Fitting a minibinder to a death-on-curing family protein

A protein surface that mixes oily side chains with charged ones asks two things of a binder. It must cover the hydrophobic groups closely, and it must leave each nearby charge with either a partner or access to water. That is the problem posed by this largely helical site on a DOC (death-on-curing) family protein from Campylobacterales.

The target sequence, which may be one domain of the protein, is: MFYLDLQTAVEIHDEILEITQGLRGYNCTSLGYLQSALNNIQNDIYYPAFESKLAHLVFSCVKFHPFVDGNKRTAVYLAIHFLKLNDKPISADCEKFFEPLVLDIATDKINKKQLEIILAEYLQKLD

The starting design, a 64-residue minibinder, is: SNFPPESTLILLSLAGVAIRRDLREGAVKPSQLEEVLESVAEFFKEDIDPNEAIQIMKKIIAKQ

This is the structural model for those sequences.
């Protein structure tokens, strides 16, 4: 099981904002919450399934709002990066699955438990 | 020709970050780098010219 660290998450965010010409920057307190989420998903007692880890990562990035700009987009690509780190088969257009999902999280249309169920189904289809 | 999708540019940058980490950790040897880059570029061939994809990833790797 491979995990990304905060330094990599910030680098991914910065690259996204460079490509999309968005505003760089972060909120120190909320970035700390993202660091805690990245650490906590490594604990199999609380996050035993891959979809539980993935859901918490994505949900935390969207809801804690660690960056000035691009939190939803960063969550999409952190999810994709985490999938690739763990050898999950993904398509070249996998962002199209995550983009509406992070919008639904941001607008409170789905909660973290609903997200876990959606991701569990998605991961089953990848196999 | 055509402009590659933003998502493709982002995914190639992420691949560059991953390859750079693998080089630092010894999971990819320098002698294997070109083959790895070509393999990733082939995955995106419908969206971007493979040579351009390789240059994007190399730019990320060089940010060391």
């Amino acid at each position: 099981m491979f995990y990304l660290d905060l330094q990599t998450a910030v680098e991914i965010h910065d690259e996204i904002l460079e490509i999309t010409q968005g505003l760089r920057g972060y909120n120190c307190t909320s970035l700390g919450y993202l660091q805690s989420a990245l650490n906590n998903i490594q604990n199999d007692i609380y996050y035993p399934a891959f979809e539980s880890k993935l859901a918490h990562l994505v949900f935390s990035c969207v809801k804690f709002h660690p960056f000035v700009d691009g939190n939803k987009r960063t969550a999409v690509y952190l999810a994709i990066h985490f999938l690739k780190l763990n050898d999950k088969p993904i398509s070249a257009d996998c962002e199209k699955f995550f983009e509406p999902l992070v919008l639904d999280i941001a607008t409170d249309k789905i909660n973290k438990k609903q997200l876990e169920i959606i991701l569990a189904e998605y991961l089953q289809k990848l196999d | 020709s055509n402009f590659p999708p933003e998502s493709t540019l982002i995914l190639l940058s992420l691949a560059g970050v991953a390859i750079r980490r693998d080089l630092r950790e010894g999971a990819v040897k320098p002698s294997q780098l070109e083959e790895v880059l070509e393999s990733v570029a082939e995955f995106f061939k419908e969206d971007i010219d493979p040579n351009e994809a390789i240059q994007i990833m190399k730019k990320i790797i060089a940010k060391q």

All structures here are computer models, and every effect on binding is predicted by scoring them, with nothing measured. Each variant is compared with the baseline, meaning the best design so far. Substitutions are always in the binder, and target residues are identified as such.

Problem: What happens with valine in place of Ser13 and aspartate in place of Leu14, both in the first helix?

Solution: The variant is inferior by the score and is set aside. Leu14 rests against target Ile12, Tyr77 and His81, while Ser13 only grazes target Glu15 and Ile19. The variant cannot be placed reliably on the target. Burying a charge in a hydrophobic patch is a plausible cause, though valine may contribute.

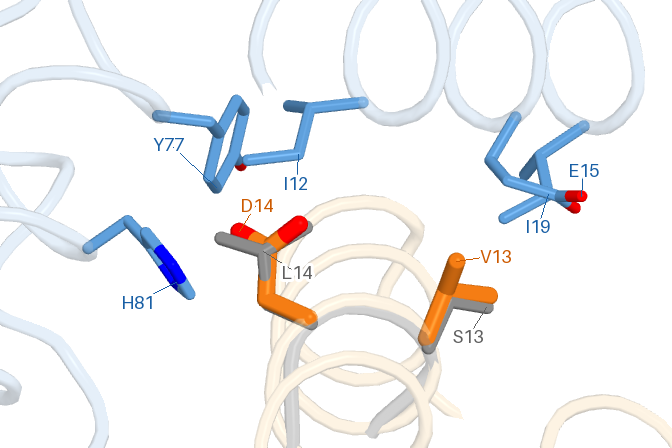
Val13 and Asp14 are overlaid on the baseline pose near target Ile12, Glu15, Tyr77 and His81, with old side chains gray, new ones orange and target residues blue. Dashes in these pictures mark polar contacts in a single prediction; some don't hold up in repeat predictions, and the text doesn't count them.

Problem: How does methionine fare in place of Ser7, early in the first helix?

Solution: It is predicted to bind far more tightly, and this variant becomes the baseline. Serine hydrogen-bonds to target Glu95. Methionine gives up that bond but lies against target Tyr77, Ala92 and Glu95. The binder also shifts, bringing its Phe3 onto target Ile90, Ser91 and Ala92, while its Leu11 leaves target Ile80 and its Phe43 leaves target Ala92. The new packing appears to outweigh these losses.

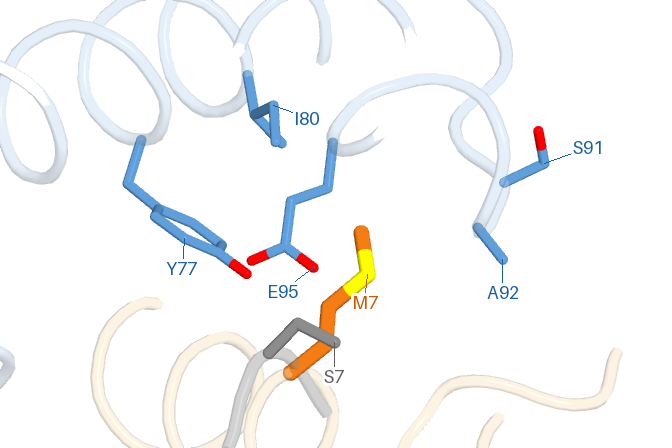
Methionine replaces Ser7 near target Tyr77, Ala92 and Glu95.

Problem: What does glutamine do in place of Ala18, farther along that helix?

Solution: It is superior by the score and is carried forward. Alanine scarcely reaches target His81. Glutamine hydrogen-bonds to that histidine and packs against both it and target Leu85, so its extra length and amide tip probably explain the gain.

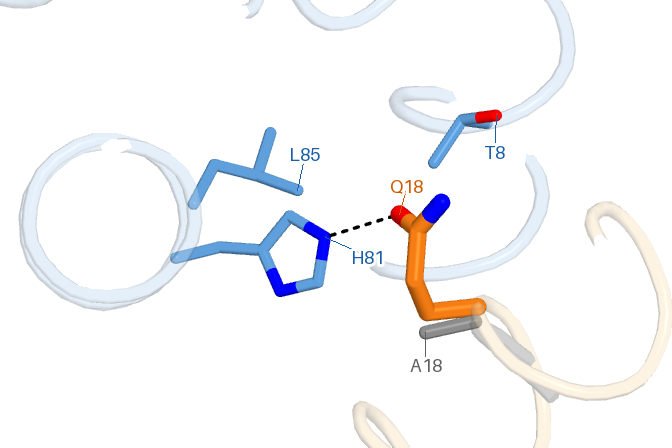
Glutamine replaces Ala18 beside target Thr8, His81 and Leu85.

Problem: What follows from tyrosine in place of Ser13?

Solution: Predicted binding is far weaker, so serine stays. Its light touch on target Glu15 and Ile19 gives way to a complex with no dependable arrangement. A broad, rigid ring may not fit beside this target helix.

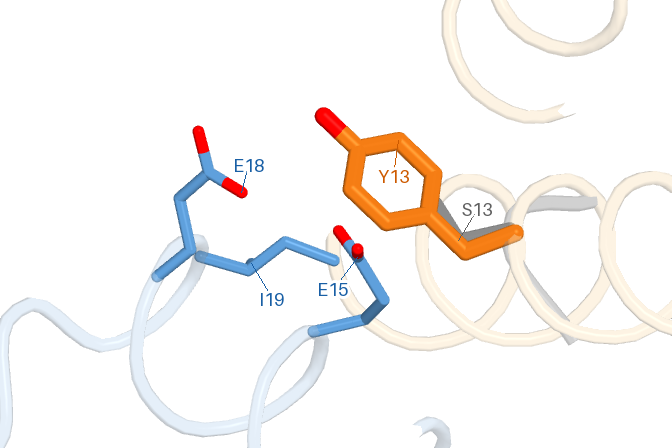
Tyrosine replaces Ser13 near target Glu15, Glu18 and Ile19.

Problem: How does histidine compare in place of Met7?

Solution: By the score it is far inferior, and methionine is retained. Histidine still meets target Tyr77 and Glu95, even hydrogen-bonding to the latter, but loses target Ala92. Binder Phe3 also comes away from target Ser91 and Ala92. As with serine, a hydrogen bond here seems a poor exchange for flexible nonpolar packing.

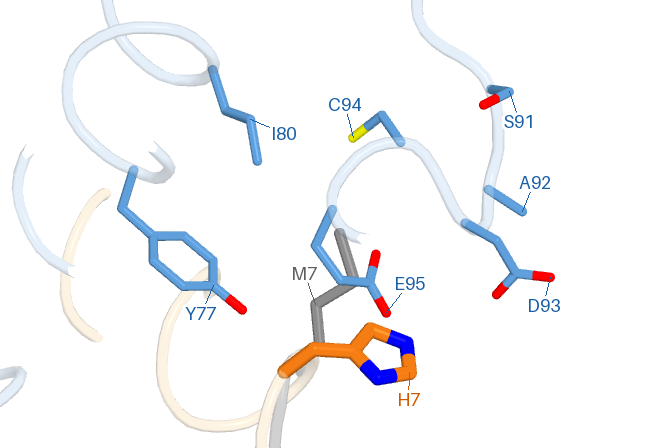
Histidine replaces Met7 among target Tyr77, Ser91, Ala92 and Glu95.

Problem: What about isoleucine in place of Leu14 together with glutamate in place of Gln18?

Solution: The score is about level, and neither is adopted. In this baseline Leu14 contacts target Ile12 and Tyr77, and isoleucine adds target His81. Glutamate keeps the hydrogen bond to that histidine but loses target Leu85, while binder Ser13 settles against target Glu15. The changes may offset each other, or each may matter little.

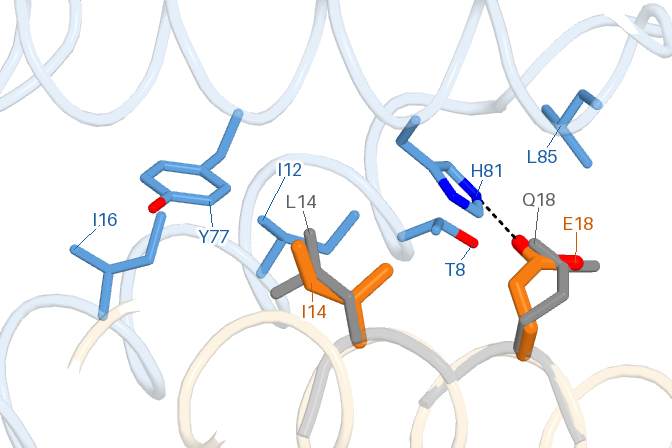
Isoleucine replaces Leu14 and glutamate replaces Gln18 near target Ile12, Tyr77, His81 and Leu85.

Problem: What comes of tyrosine in place of Arg20 and methionine in place of Phe43?

Solution: The pair is predicted to bind far more weakly and is dropped. Arg20, in the first helix, forms a salt bridge with target Glu11, whereas Phe43, in the second, just brushes target Ile90. The variant has no trustworthy bound position. Losing the charge pair is a reasonable suspect, but the two effects cannot be separated.

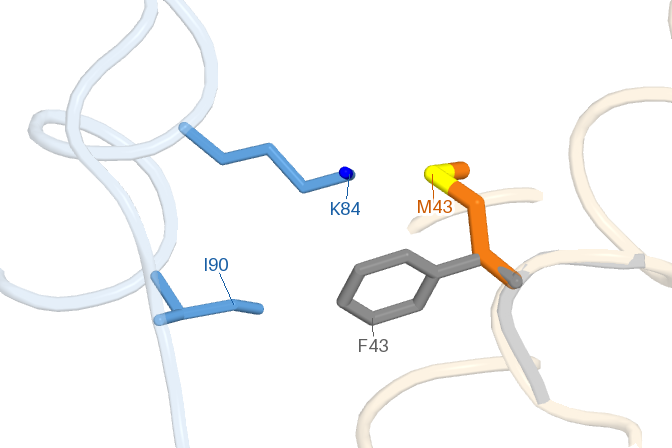
Methionine in place of Phe43 is overlaid on the baseline pose near target Lys84 and Ile90.

Problem: How does the binder respond to isoleucine in place of Leu14 with valine in place of Ile60?

Solution: Predicted binding is tighter, and both substitutions enter the baseline. Ile14 again adds target His81 to its contacts with target Ile12 and Tyr77, and binder Ser13 again meets target Glu15. In the third helix, Val60 lies against that glutamate just as isoleucine does. The altered shapes may seat the helices better, but neither substitution is tested alone, so the credit belongs to the pair.

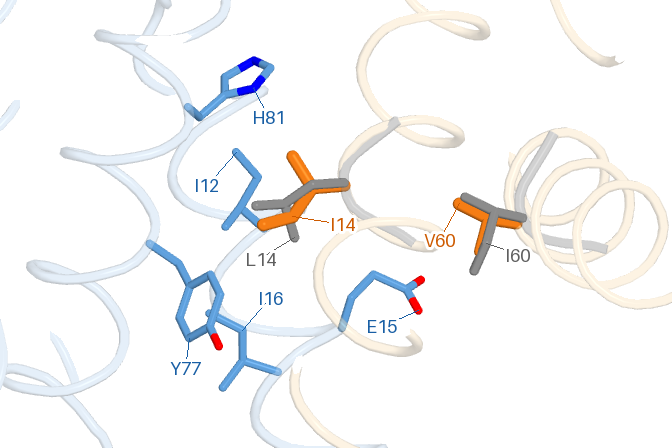
Isoleucine replaces Leu14 and valine replaces Ile60 beside target Ile12, Glu15, Tyr77 and His81.

Problem: What is the effect of arginine in place of Ser13?

Solution: Predicted binding hardly changes, and serine remains. Serine now contacts target Glu15, whereas arginine lies along target Glu15 and Ile19 and forms salt bridges with target Glu15 and Glu18. Binder Glu6 also takes over from Leu9 against target Ile19. A flexible chain seems to fit where tyrosine does not, though the cost of ordering it and shedding water may cancel the new attractions.

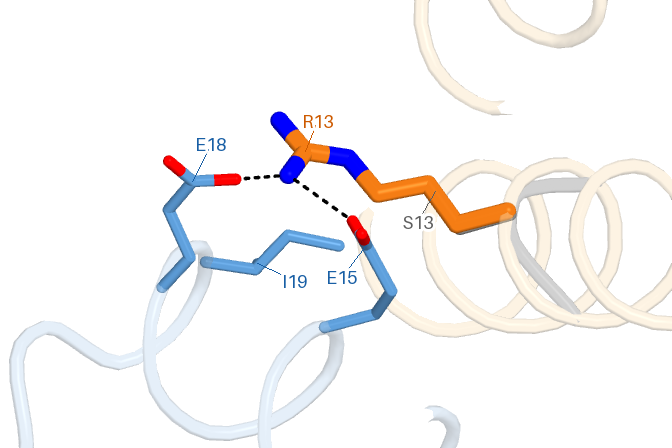
Arginine replaces Ser13 alongside target Glu15, Glu18 and Ile19.

Problem: What results from tyrosine in place of Phe3 and tryptophan in place of Glu6?

Solution: This variant is far inferior by the score, so the baseline stands. In the binder's opening loop, tyrosine preserves the packing on target Ile90, Ser91 and Ala92 and adds a hydrogen bond to that isoleucine's backbone. In the first helix, tryptophan trades a salt bridge with target Arg73 for glancing contact with target Tyr77 and Glu95. Binder Met7 loses target Ala92. Added bulk may disturb this corner, though either substitution could be responsible.

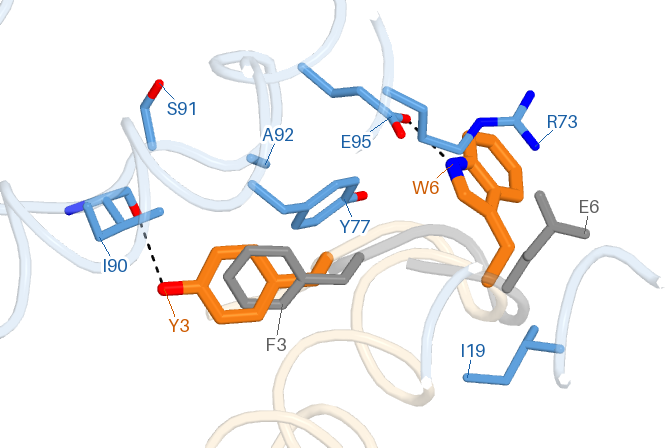
Tyrosine replaces Phe3 and tryptophan replaces Glu6 near target Arg73, Tyr77, Ile90 and Ala92.

Problem: Where do methionine in place of Gln18 and proline in place of Arg20 leave the design?

Solution: It is expected to bind far more weakly, and both are discarded. The side chains that hydrogen-bond to target His81 and pair with target Glu11 are gone, and no convincing complex emerges. Proline also lacks the backbone hydrogen that a helix relies on, so it may distort the main binding helix.

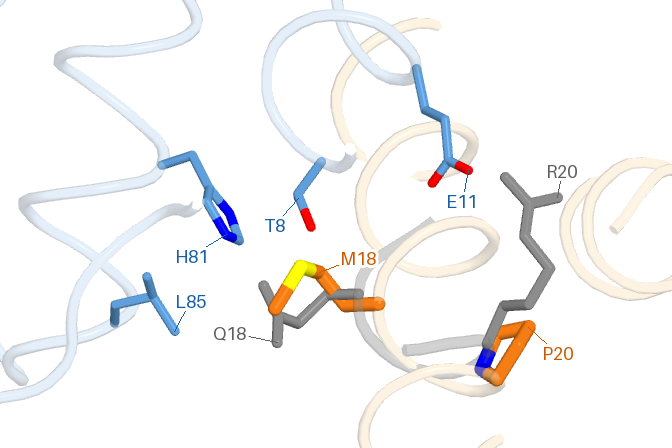
Methionine replaces Gln18 and proline replaces Arg20, shown with target Glu11, His81 and Leu85.

Problem: What happens with lysine in place of Arg21, late in the first helix?

Solution: The two designs are comparable by the score, and arginine stays. Arginine rests on target Asp5 and forms a salt bridge with it, while lysine only skims target Asp5 and Thr8. That bridge to a target loop apparently contributes little.

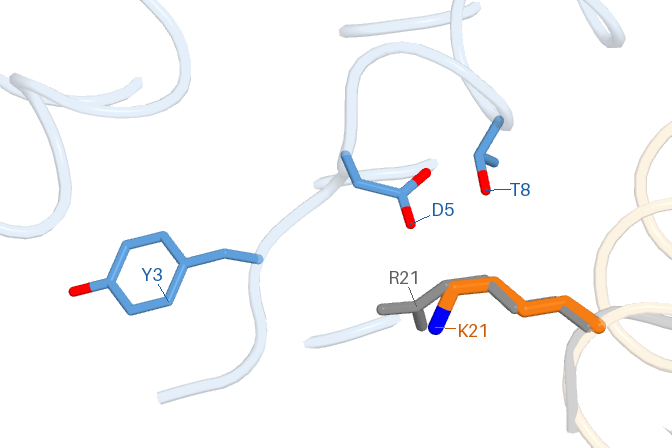
Lysine replaces Arg21 near target Tyr3, Asp5 and Thr8.

Problem: How does leucine perform in place of Met7?

Solution: The modelled binding is weaker, so methionine is kept. Of target Tyr77, Ala92 and Glu95, leucine holds only the last. Binder Glu6, Leu9 and Ile10 lose target Arg73, Ile19 and Ile16, respectively. Farther along, binder Val17 gains target Ile12 and Glu15, and binder Arg21 gains target Gln7. Hydrophobicity alone seems insufficient, and methionine's unbranched reach probably matters.

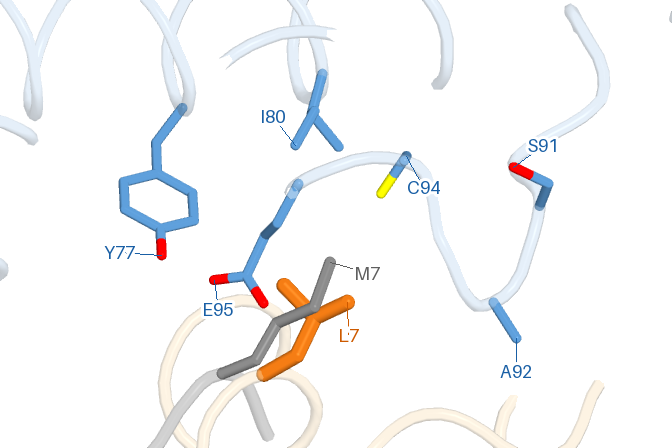
Leucine replaces Met7 near target Tyr77, Ile80, Ala92 and Glu95.

Problem: What does arginine in place of Glu6, a reversal of charge, do?

Solution: It leaves predicted binding about the same and is not carried forward. The salt bridge to target Arg73 disappears, and the new arginine makes only marginal contact with target Ile19 and Thr20. The bridge looks dispensable, which suggests that its loss alone does not explain the Tyr3 and Trp6 result.

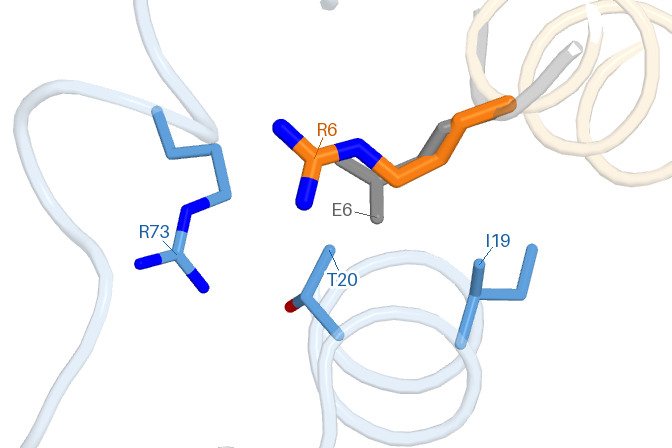
Arginine replaces Glu6 near target Ile19, Thr20 and Arg73.

Problem: What about lysine in place of Leu9 and methionine in place of Arg21, both in the first helix?

Solution: The score is essentially unchanged, as is the baseline. Lysine largely gives up leucine's contact with target Ile19, and methionine exchanges the bridge to target Asp5 for packing against target Gln7. Both positions seem tolerant.

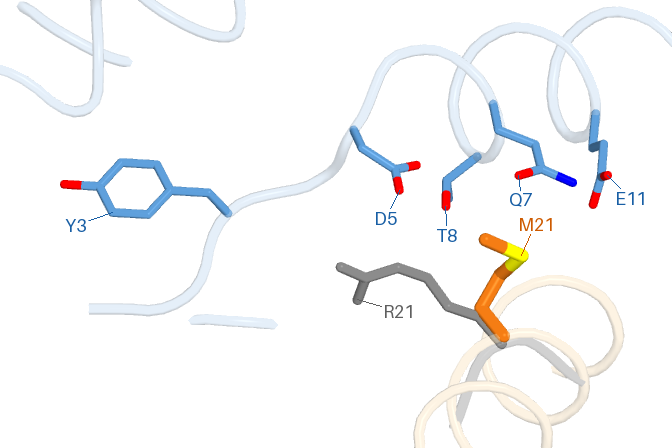
Methionine replaces Arg21 beside target Asp5, Gln7 and Thr8.

Problem: How do leucine in place of Phe3 and serine in place of Ile14 fare together?

Solution: They are inferior by the score, and neither is kept. Leu3 retains target Ser91 and Ala92 but loses target Ile90. Ser14 retains target Ile12 but loses target Tyr77 and His81. Binder Val17 picks up target Ile12, apparently too little to compensate for the nonpolar surface removed at two positions.

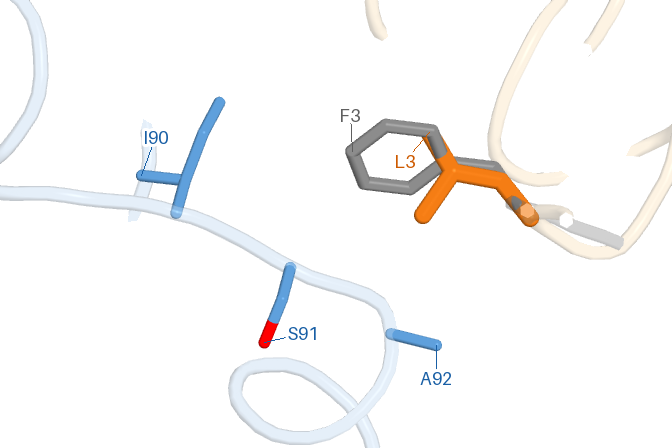
Leucine replaces Phe3 next to target Ile90, Ser91 and Ala92.

Problem: What follows from isoleucine in place of Leu9?

Solution: Predicted affinity is similar, and leucine remains. Either isomer sits against target Ile19. Binder Met7 loses its contact with target Ala92, suggesting that methionine's advantage does not depend on that one contact.

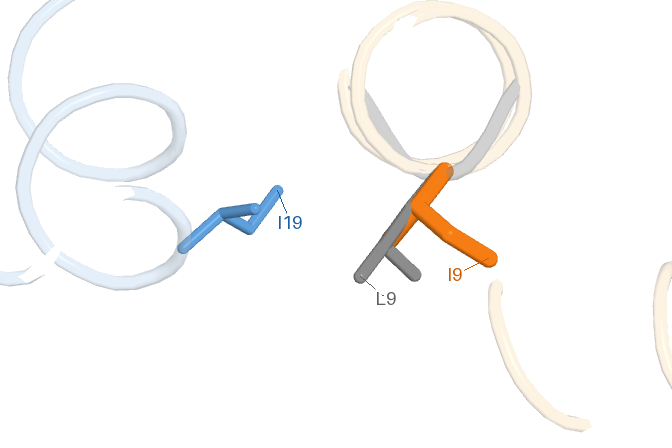
Isoleucine replaces Leu9 beside target Ile19.

Problem: What is the effect of tyrosine in place of Phe43?

Solution: It roughly ties with the baseline by the score and is not adopted. Both rings sit at the limit of contact with target Ile90, so the added hydroxyl probably has little to act on.

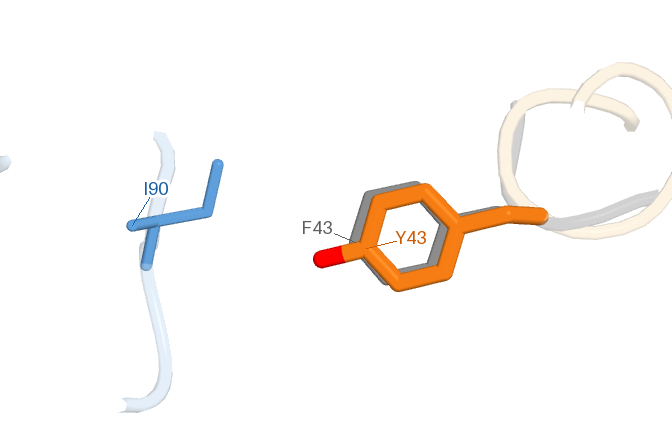
Tyrosine replaces Phe43 near target Ile90.

Problem: What happens when phenylalanine in place of Arg20 accompanies tyrosine in place of Phe43?

Solution: The variant is predicted to bind more weakly, and the baseline holds. Phe20 loses the salt bridge to target Glu11 and finds no lasting partner, while Tyr43 still only grazes target Ile90. Because Tyr43 alone is neutral, the loss most likely comes from replacing Arg20.

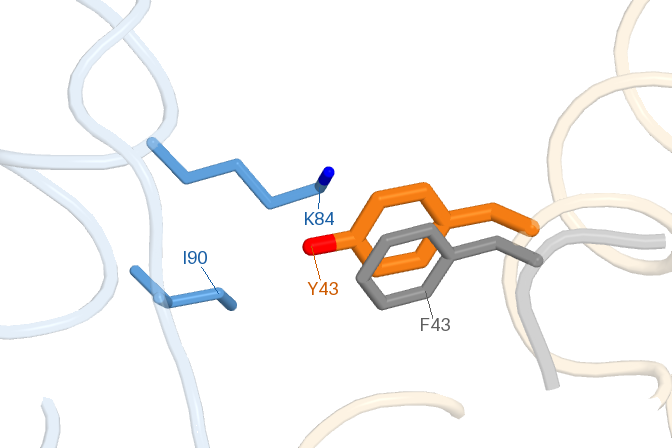
Tyrosine replaces Phe43, shown with target Lys84 and Ile90.

The best design overall carries methionine in place of Ser7, isoleucine in place of Leu14, glutamine in place of Ala18 and valine in place of Ile60. It is far superior to the start by the score, and its interface is modelled with confidence.

Its sequence is: SNFPPEMTLILLSIAGVQIRRDLREGAVKPSQLEEVLESVAEFFKEDIDPNEAIQIMKKVIAKQ

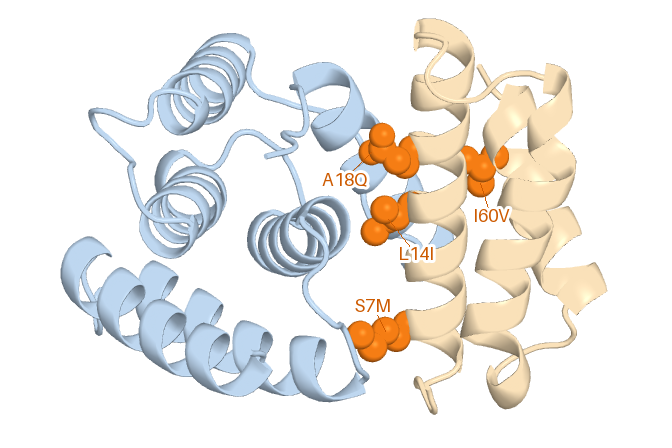
The final complex shows the target in pale blue and the binder in pale orange, with side chains that differ from the start as orange spheres.

For this target, the predictions favor a helix that lays a hydrophobic stripe around target Tyr77. Binder Met7, Ile10, Leu11 and Ile14 all touch that ring, with Ile10 also covering target Ile16 and Ile19. Position 7 does best with long, flexible methionine, and position 14 with a branched hydrophobe reaching target Ile12 and His81. Binder Phe3 extends the packing onto target Ile90, Ser91 and Ala92.

Around that stripe, the predictions favor a side chain at position 18 long enough to hydrogen-bond to target His81, and arginine at position 20 to pair with target Glu11. The third helix offers Val60 to target Glu15 and Lys63, which is never varied, to target Glu15 and Glu18. Binder positions 6, 9, 21 and 43 each accept some change with little predicted effect.

The choices to avoid are serine, histidine or leucine at position 7 and an aromatic ring at position 13 or 20. On the less direct evidence of paired substitutions, the predictions also disfavor aspartate or serine at position 14, proline within the binding helix, and added bulk at positions 3 and 6 together.